# A nanobody against an FHA domain-containing protein from Cystobacter

Target sequence: MGFSVVFIRSEPGFGGDTPMPLGTKTQVPAGVTVFLGRSTDAQIHMPDGTVARLHALLAVMPDKLRLLVVDLGSTNGIHAGGEQRQVTLLASGEEFRIANRYWFRVVLD

Starting nanobody, numbered sequentially along the chain: EVQLVESGGGLVQAGESLRLSCAASGSIANAIHLGWYRQPPGKQREGVAAIILGVIATYAESVKGRFAISKANAKNTVYLQMNSLRPEDTAVYYCKVFINKQLYWGQGTQVTVSS

A model of the two together, with the target as the first chain:
């Protein structure tokens, strides 16, 4: 049981390549902490200079209905609900943005 | 640089308990992530339990209700209490900590559960 985290779009800008194909899914099982970042140590690997080496942490909350997303001190931050967030909780179908460019949707499995 | 050393592993029979310790060479009081992972024989490393933001404990479904993660900040130590052990819990157990924007791993401790 867990969430899928889906890369759904990139904001327009110079340079056309995305850090991963649109639609790429990463599983976040309950009890597993998933890291997002430019580092190859991150399970959601985003080789892009605007993304911190270890940018965000994702984990399923104990209620299993929400995904926790934590900014790990990144320069360019995380946004959800139109606001920059240090910590956010997302229900299935909700979205967050990494580094002002990269959108993800979280989906309960 | 933070060093992590796991201890407390060993050979036990199914149904018995073990307590693992992960001693850090520096403070863990402000760690965003303190976690235990395991690598069963012939399998990939998998998450077991974590404390996130110092207060949110999460567990893999296979261990929920049997394992408990805790920490003692004064001792810079993370614990994993493992009750009602099963043969499928056999693995090398690793701690992982996120401190000062870096991830640190321990070298692991072997847990073997015989039937």

All structures and outcomes here are a model's predictions, plausible but not verified by measurement.

## The CDR2 region

The first candidate combines L53P and T58I in the nanobody's CDR2. Against the target, it is predicted to perform worse than its parent, the best design so far. L53 packs against target V70 and V87, whereas proline finds no stable partner. I58 rests on target G31, which threonine only grazed, and binder V55 reaches target L68. However, binder I52 leaves L68, Y59 loses its backbone hydrogen bond to G31, and E61 loses its salt bridge to target K64. The loop may have shifted, though neither mutation can be blamed alone.

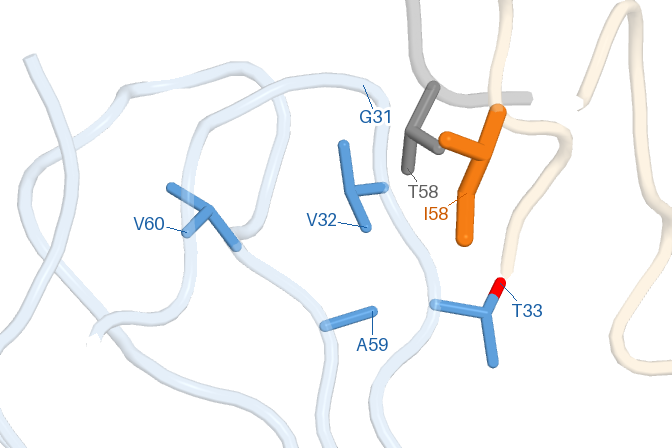
T58I near target G31, T33 and V60, with the old side chain gray, the new one orange and target residues blue. The close-ups each come from a single predicted structure, whose polar contacts are dashed; a bond that most other predictions lack is treated as absent in the text.

Next comes I52S, and predicted binding is greatly diminished. I52 lies against target L57 and L68, but with serine the model cannot place the nanobody confidently. A small polar side chain probably leaves this hydrophobic patch poorly covered.

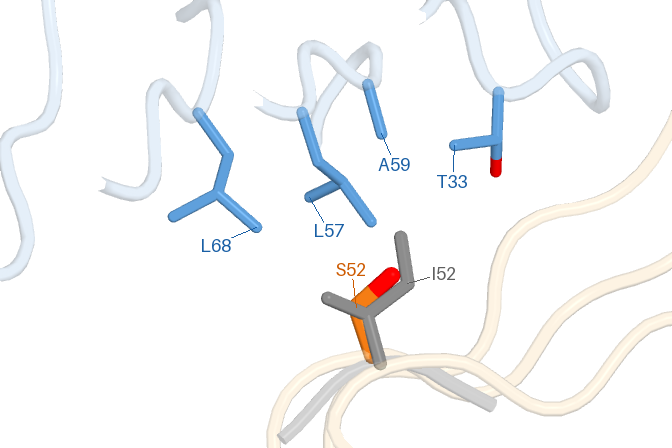
I52S beside target T33, L57, A59 and L68.

According to the prediction, Y59H binds about as well as the parent, which is retained. Y59 makes a backbone-to-backbone hydrogen bond with target G31, while histidine only brushes A30 and G31. Binder H33 also loses its hydrogen bond to target T33, and I52 its contact with L68. These interactions appear dispensable.

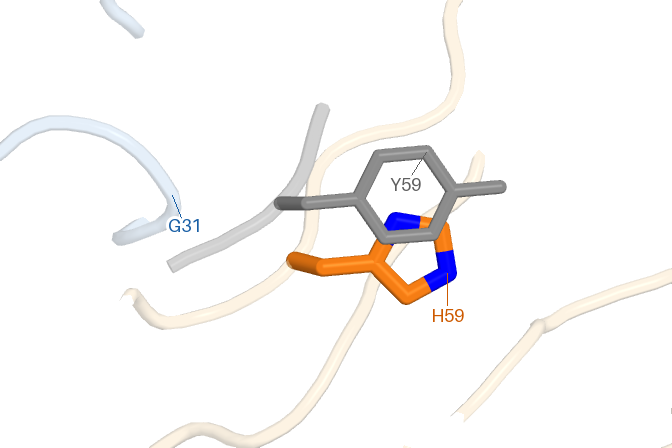
Y59H next to target G31.

The L53F candidate is expected to perform far worse than the parent. Phenylalanine meets target V70 and V87 just as leucine does, so the contacts do not explain the drop. A broad, rigid ring may fit poorly against these valines.

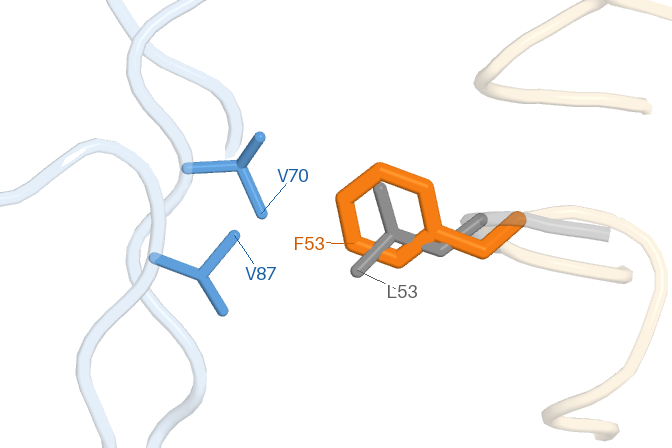
L53F with target V70 and V87.

## CDR3 and CDR1

With K101L in CDR3, modelled binding weakens. K101 lies against target G73 and hydrogen-bonds to its backbone. Leucine has no side-chain donor and makes only glancing contact with L72 and G73, suggesting that this loop prefers a polar partner.

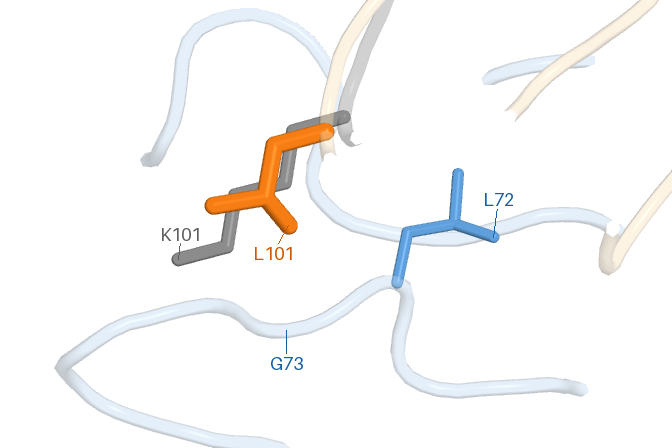
K101L near target L72 and G73.

The model also has L103R, further along CDR3, binding less well than the parent. L103 covers target F35 and L54, and arginine keeps only L54. A long, charged side chain seems ill suited to this nonpolar surface.

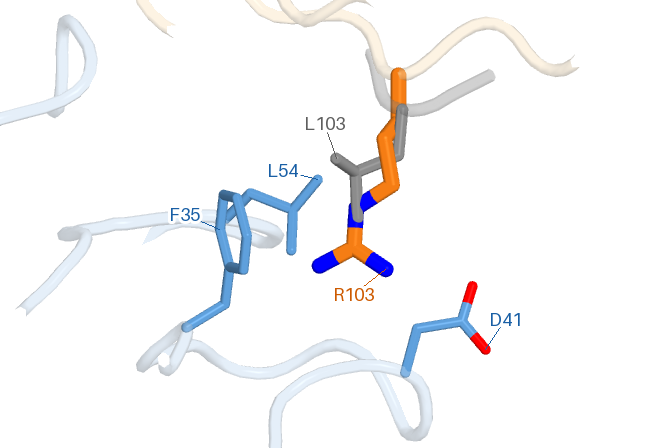
L103R with target F35, D41 and L54.

The next candidate pairs H33F in CDR1 with Q102E in CDR3, and it is predicted to outperform the parent. F33 gives up histidine's hydrogen bond to target T33 but still packs on T33, F35 and L57, a largely hydrophobic surface that should suit a nonpolar ring. Q102 hardly reaches target R53, whereas negatively charged E102 forms a salt bridge with it. Either mutation or both could explain the gain, and both pass into the new parent.

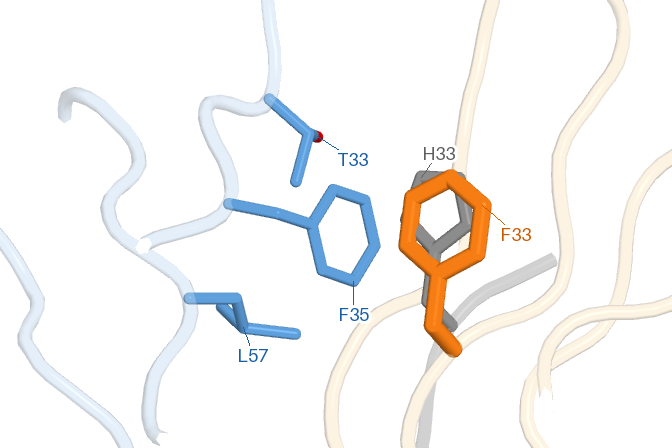
H33F against target T33, F35 and L57.

When K96S and L103F are made together in CDR3, computed binding is diminished. Serine loses K96's faint contact with target F35, while F103 keeps leucine's partners, F35 and L54. The ring may fit less well, but the two effects cannot be separated.

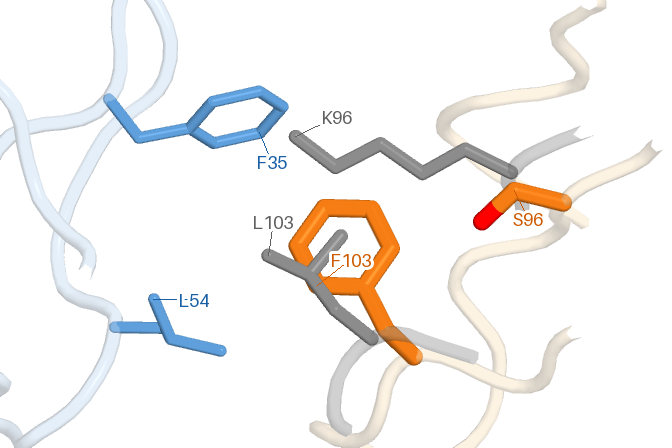
L103F and K96S with target F35 and L54.

According to the prediction, F33N binds far worse than the parent. Asparagine hydrogen-bonds to target T33, as do binder Y37 and K96, and it still touches L57, but it lets go of F35. Binder I52 moves from L57 to T33, and L103 leaves L54. The new hydrogen bonds apparently cannot make up for the lost hydrophobic packing.

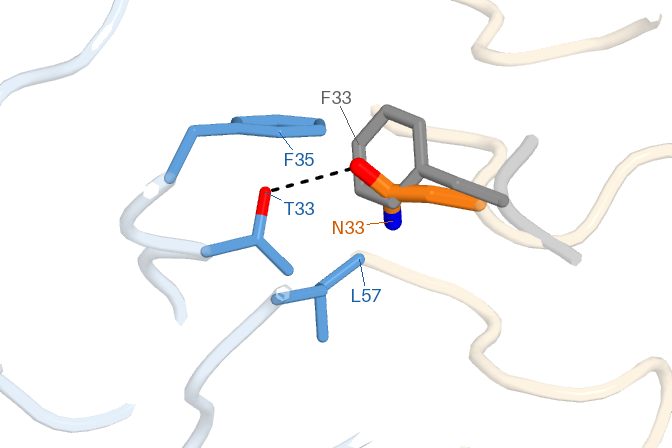
F33N beside target T33, F35 and L57.

Against the target, L103H is expected to do much worse than the parent. Histidine still reaches target F35 and L54, so no lost contact accounts for this. Burying its polar ring on that patch may be costly.

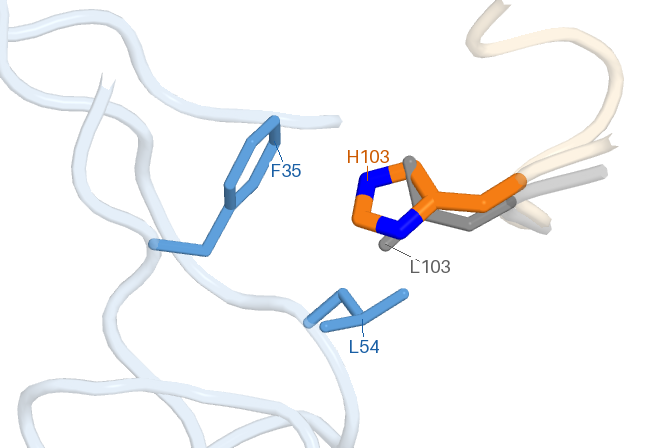
L103H against target F35 and L54.

F33P sharply reduces predicted binding. Proline keeps phenylalanine's partners, target T33, F35 and L57, but its surroundings change. Binder Y37 gains hydrogen bonds to T33, I52 trades target L57 for A59, and I32 loses target L72. Proline's small ring and constrained backbone may alter how the loops sit.

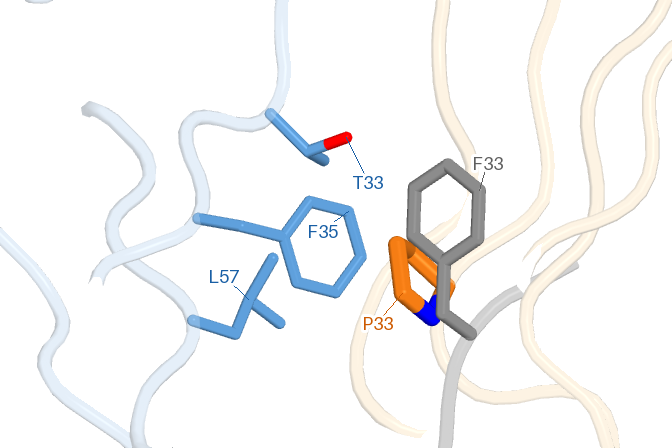
F33P with target T33, F35 and L57.

The model has K101Y binding much less well than the parent. Tyrosine lies against target G73 but does not reproduce lysine's hydrogen bond to the backbone. Leucine lacks that bond too, which suggests that it matters.

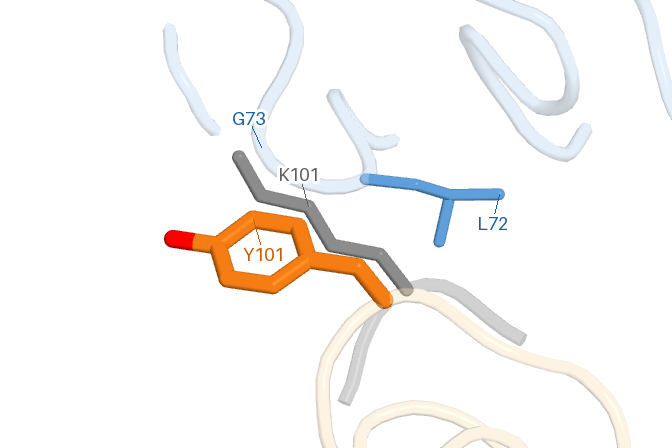
K101Y near target L72 and G73.

## CDR2 and CDR3

Y59R in CDR2, combined with L103I in CDR3, is predicted to fall short of the parent. In this parent Y59 only skims target A30 and G31, and arginine does likewise. Isoleucine keeps leucine's contacts with target F35 and L54. Its different branching may matter, but the contacts single out neither mutation.

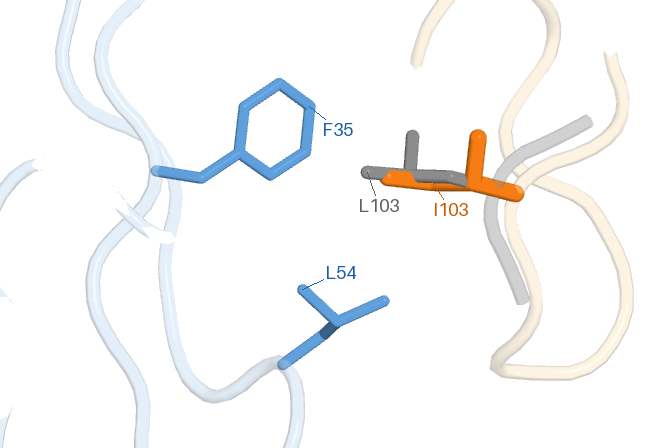
L103I against target F35 and L54.

Here I99L, in CDR3, is examined. Modelled binding is enhanced, and this candidate becomes the parent. Neither isoleucine nor leucine holds a lasting contact with the target, so the interface offers no direct explanation. Leucine may help the loop position neighbors such as binder F98 and K101.

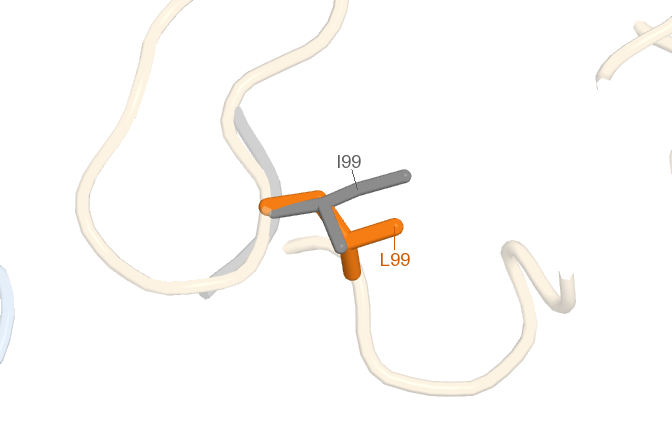
I99L, with no target residue close enough to be drawn.

According to the prediction, the CDR2 pair I52T and Y59E binds far worse than the parent. I52 now packs only on target L57, while threonine touches L57 and L68. Glutamate grazes target G31 and loses tyrosine's light touch on A30, and binder K101 gains packing on G73. The contacts do not account for so large a loss. A polar group at 52 may be unwelcome, as with serine, but the new charge at 59 could also contribute.

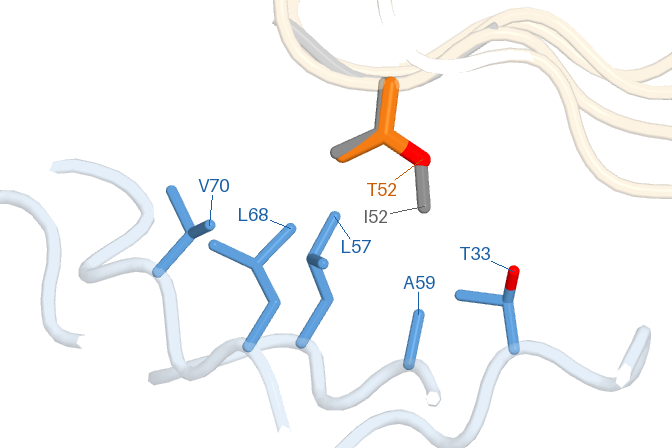
I52T among target T33, L57, A59, L68 and V70.

A50T, in CDR2, is expected to perform on par with the parent and is not carried forward. Alanine and threonine alike only brush target T33, so the added bulk and hydroxyl seem to find little to do.

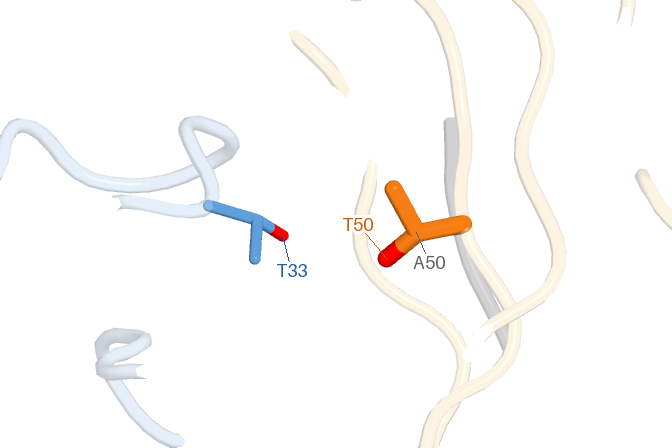
A50T near target T33.

## CDR2 at target V70 and V87

With L53I, computed binding declines. Isoleucine keeps leucine's contacts with target V70 and V87, and binder I56 even gains target L68, so the contacts leave the loss unexplained. The two side chains are the same size, which points to shape as the likely cause.

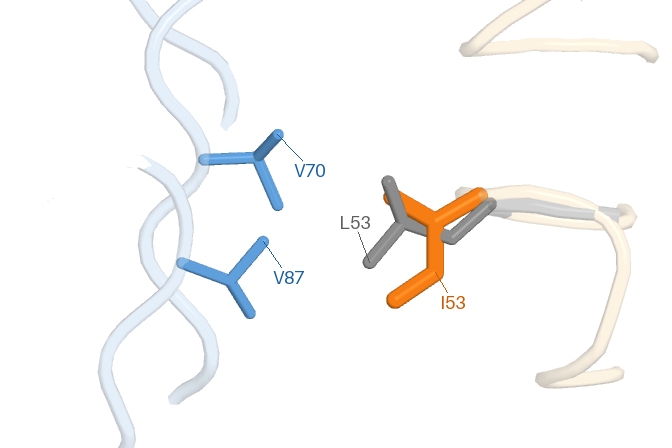
L53I against target V70 and V87.

L53F, made this time in the current parent, is again predicted to bind far worse. The ring still meets leucine's partners, target V70 and V87. A similar result in two backgrounds strengthens the inference that it fits poorly.

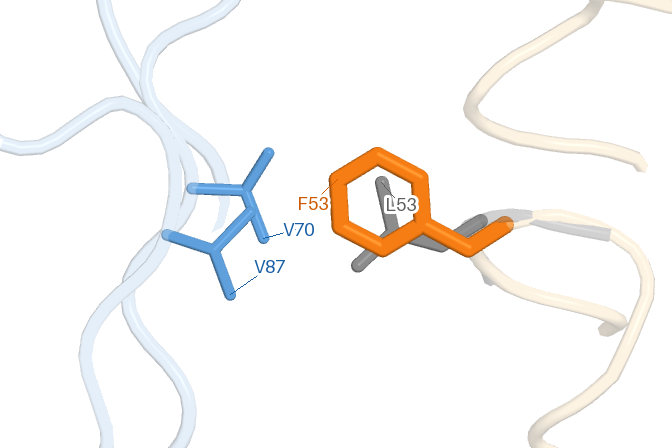
L53F beside target V70 and V87.

Against the target, L53D is modelled to perform much worse than the parent. Where leucine packs on the target's valines, aspartate loses V70 and hardly touches V87. Binder I56 also shifts from target P62 to L68. A short, charged side chain probably has little to offer this nonpolar site.

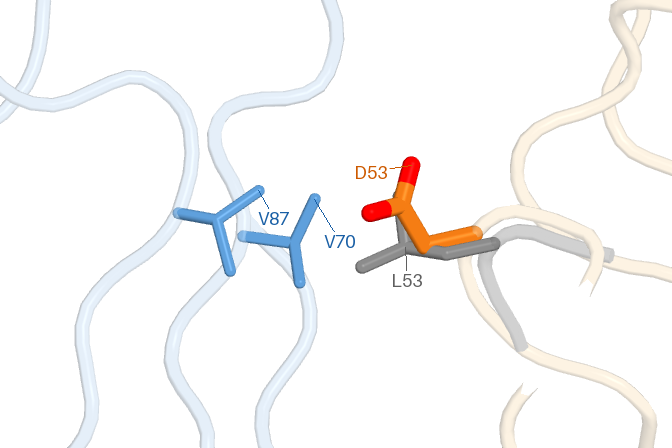
L53D with target V70 and V87.

## The complex

The best design overall carries H33F, I99L and Q102E. It is predicted to bind far better than the starting nanobody, and the model is confident in its interface.

Final sequence: EVQLVESGGGLVQAGESLRLSCAASGSIANAIFLGWYRQPPGKQREGVAAIILGVIATYAESVKGRFAISKANAKNTVYLQMNSLRPEDTAVYYCKVFLNKELYWGQGTQVTVSS

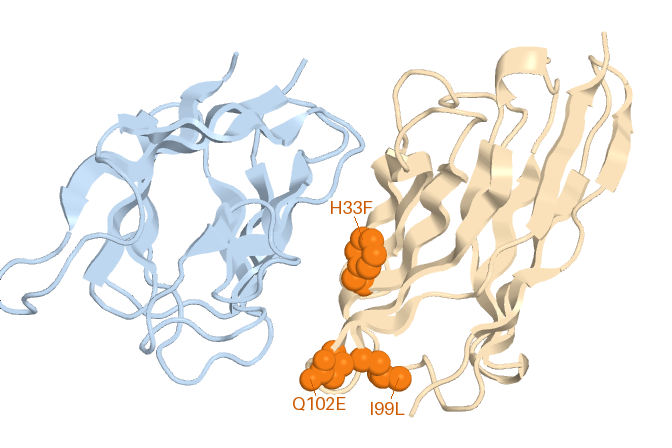
The whole final complex, with the target pale blue, the nanobody pale orange and the side chains that differ from the start as orange spheres.

## What the target wants from a binder

The predictions favor well-fitted hydrophobic side chains on the target's strands and adjoining loops. That means phenylalanine at binder position 33 for target T33, F35 and L57, isoleucine at 52 for L57, leucine at 53 for V70 and V87, and leucine at 103 for F35 and L54. Binder I32 and F98 add packing around target L72, and I56 covers M61 and P62, although these positions are not varied here.

At the target's loops, the predictions favor lysine at binder 101, bonded to the backbone of G73. Glutamate at 102 pairs with target R53, though its benefit is seen only together with H33F. Binder E61 pairs with target K64, which also lies near the like charge of the binder's own K64. Away from the target, leucine is preferred to isoleucine at 99, while threonine at 50 and histidine at 59 make little difference.

The predictions argue against polar or charged side chains at 52, 53 and 103, asparagine or proline at 33, and leucine or tyrosine at 101. Hydrophobic character alone is not enough: at 53, both isoleucine and phenylalanine reach the same target residues as leucine, yet are expected to bind less well.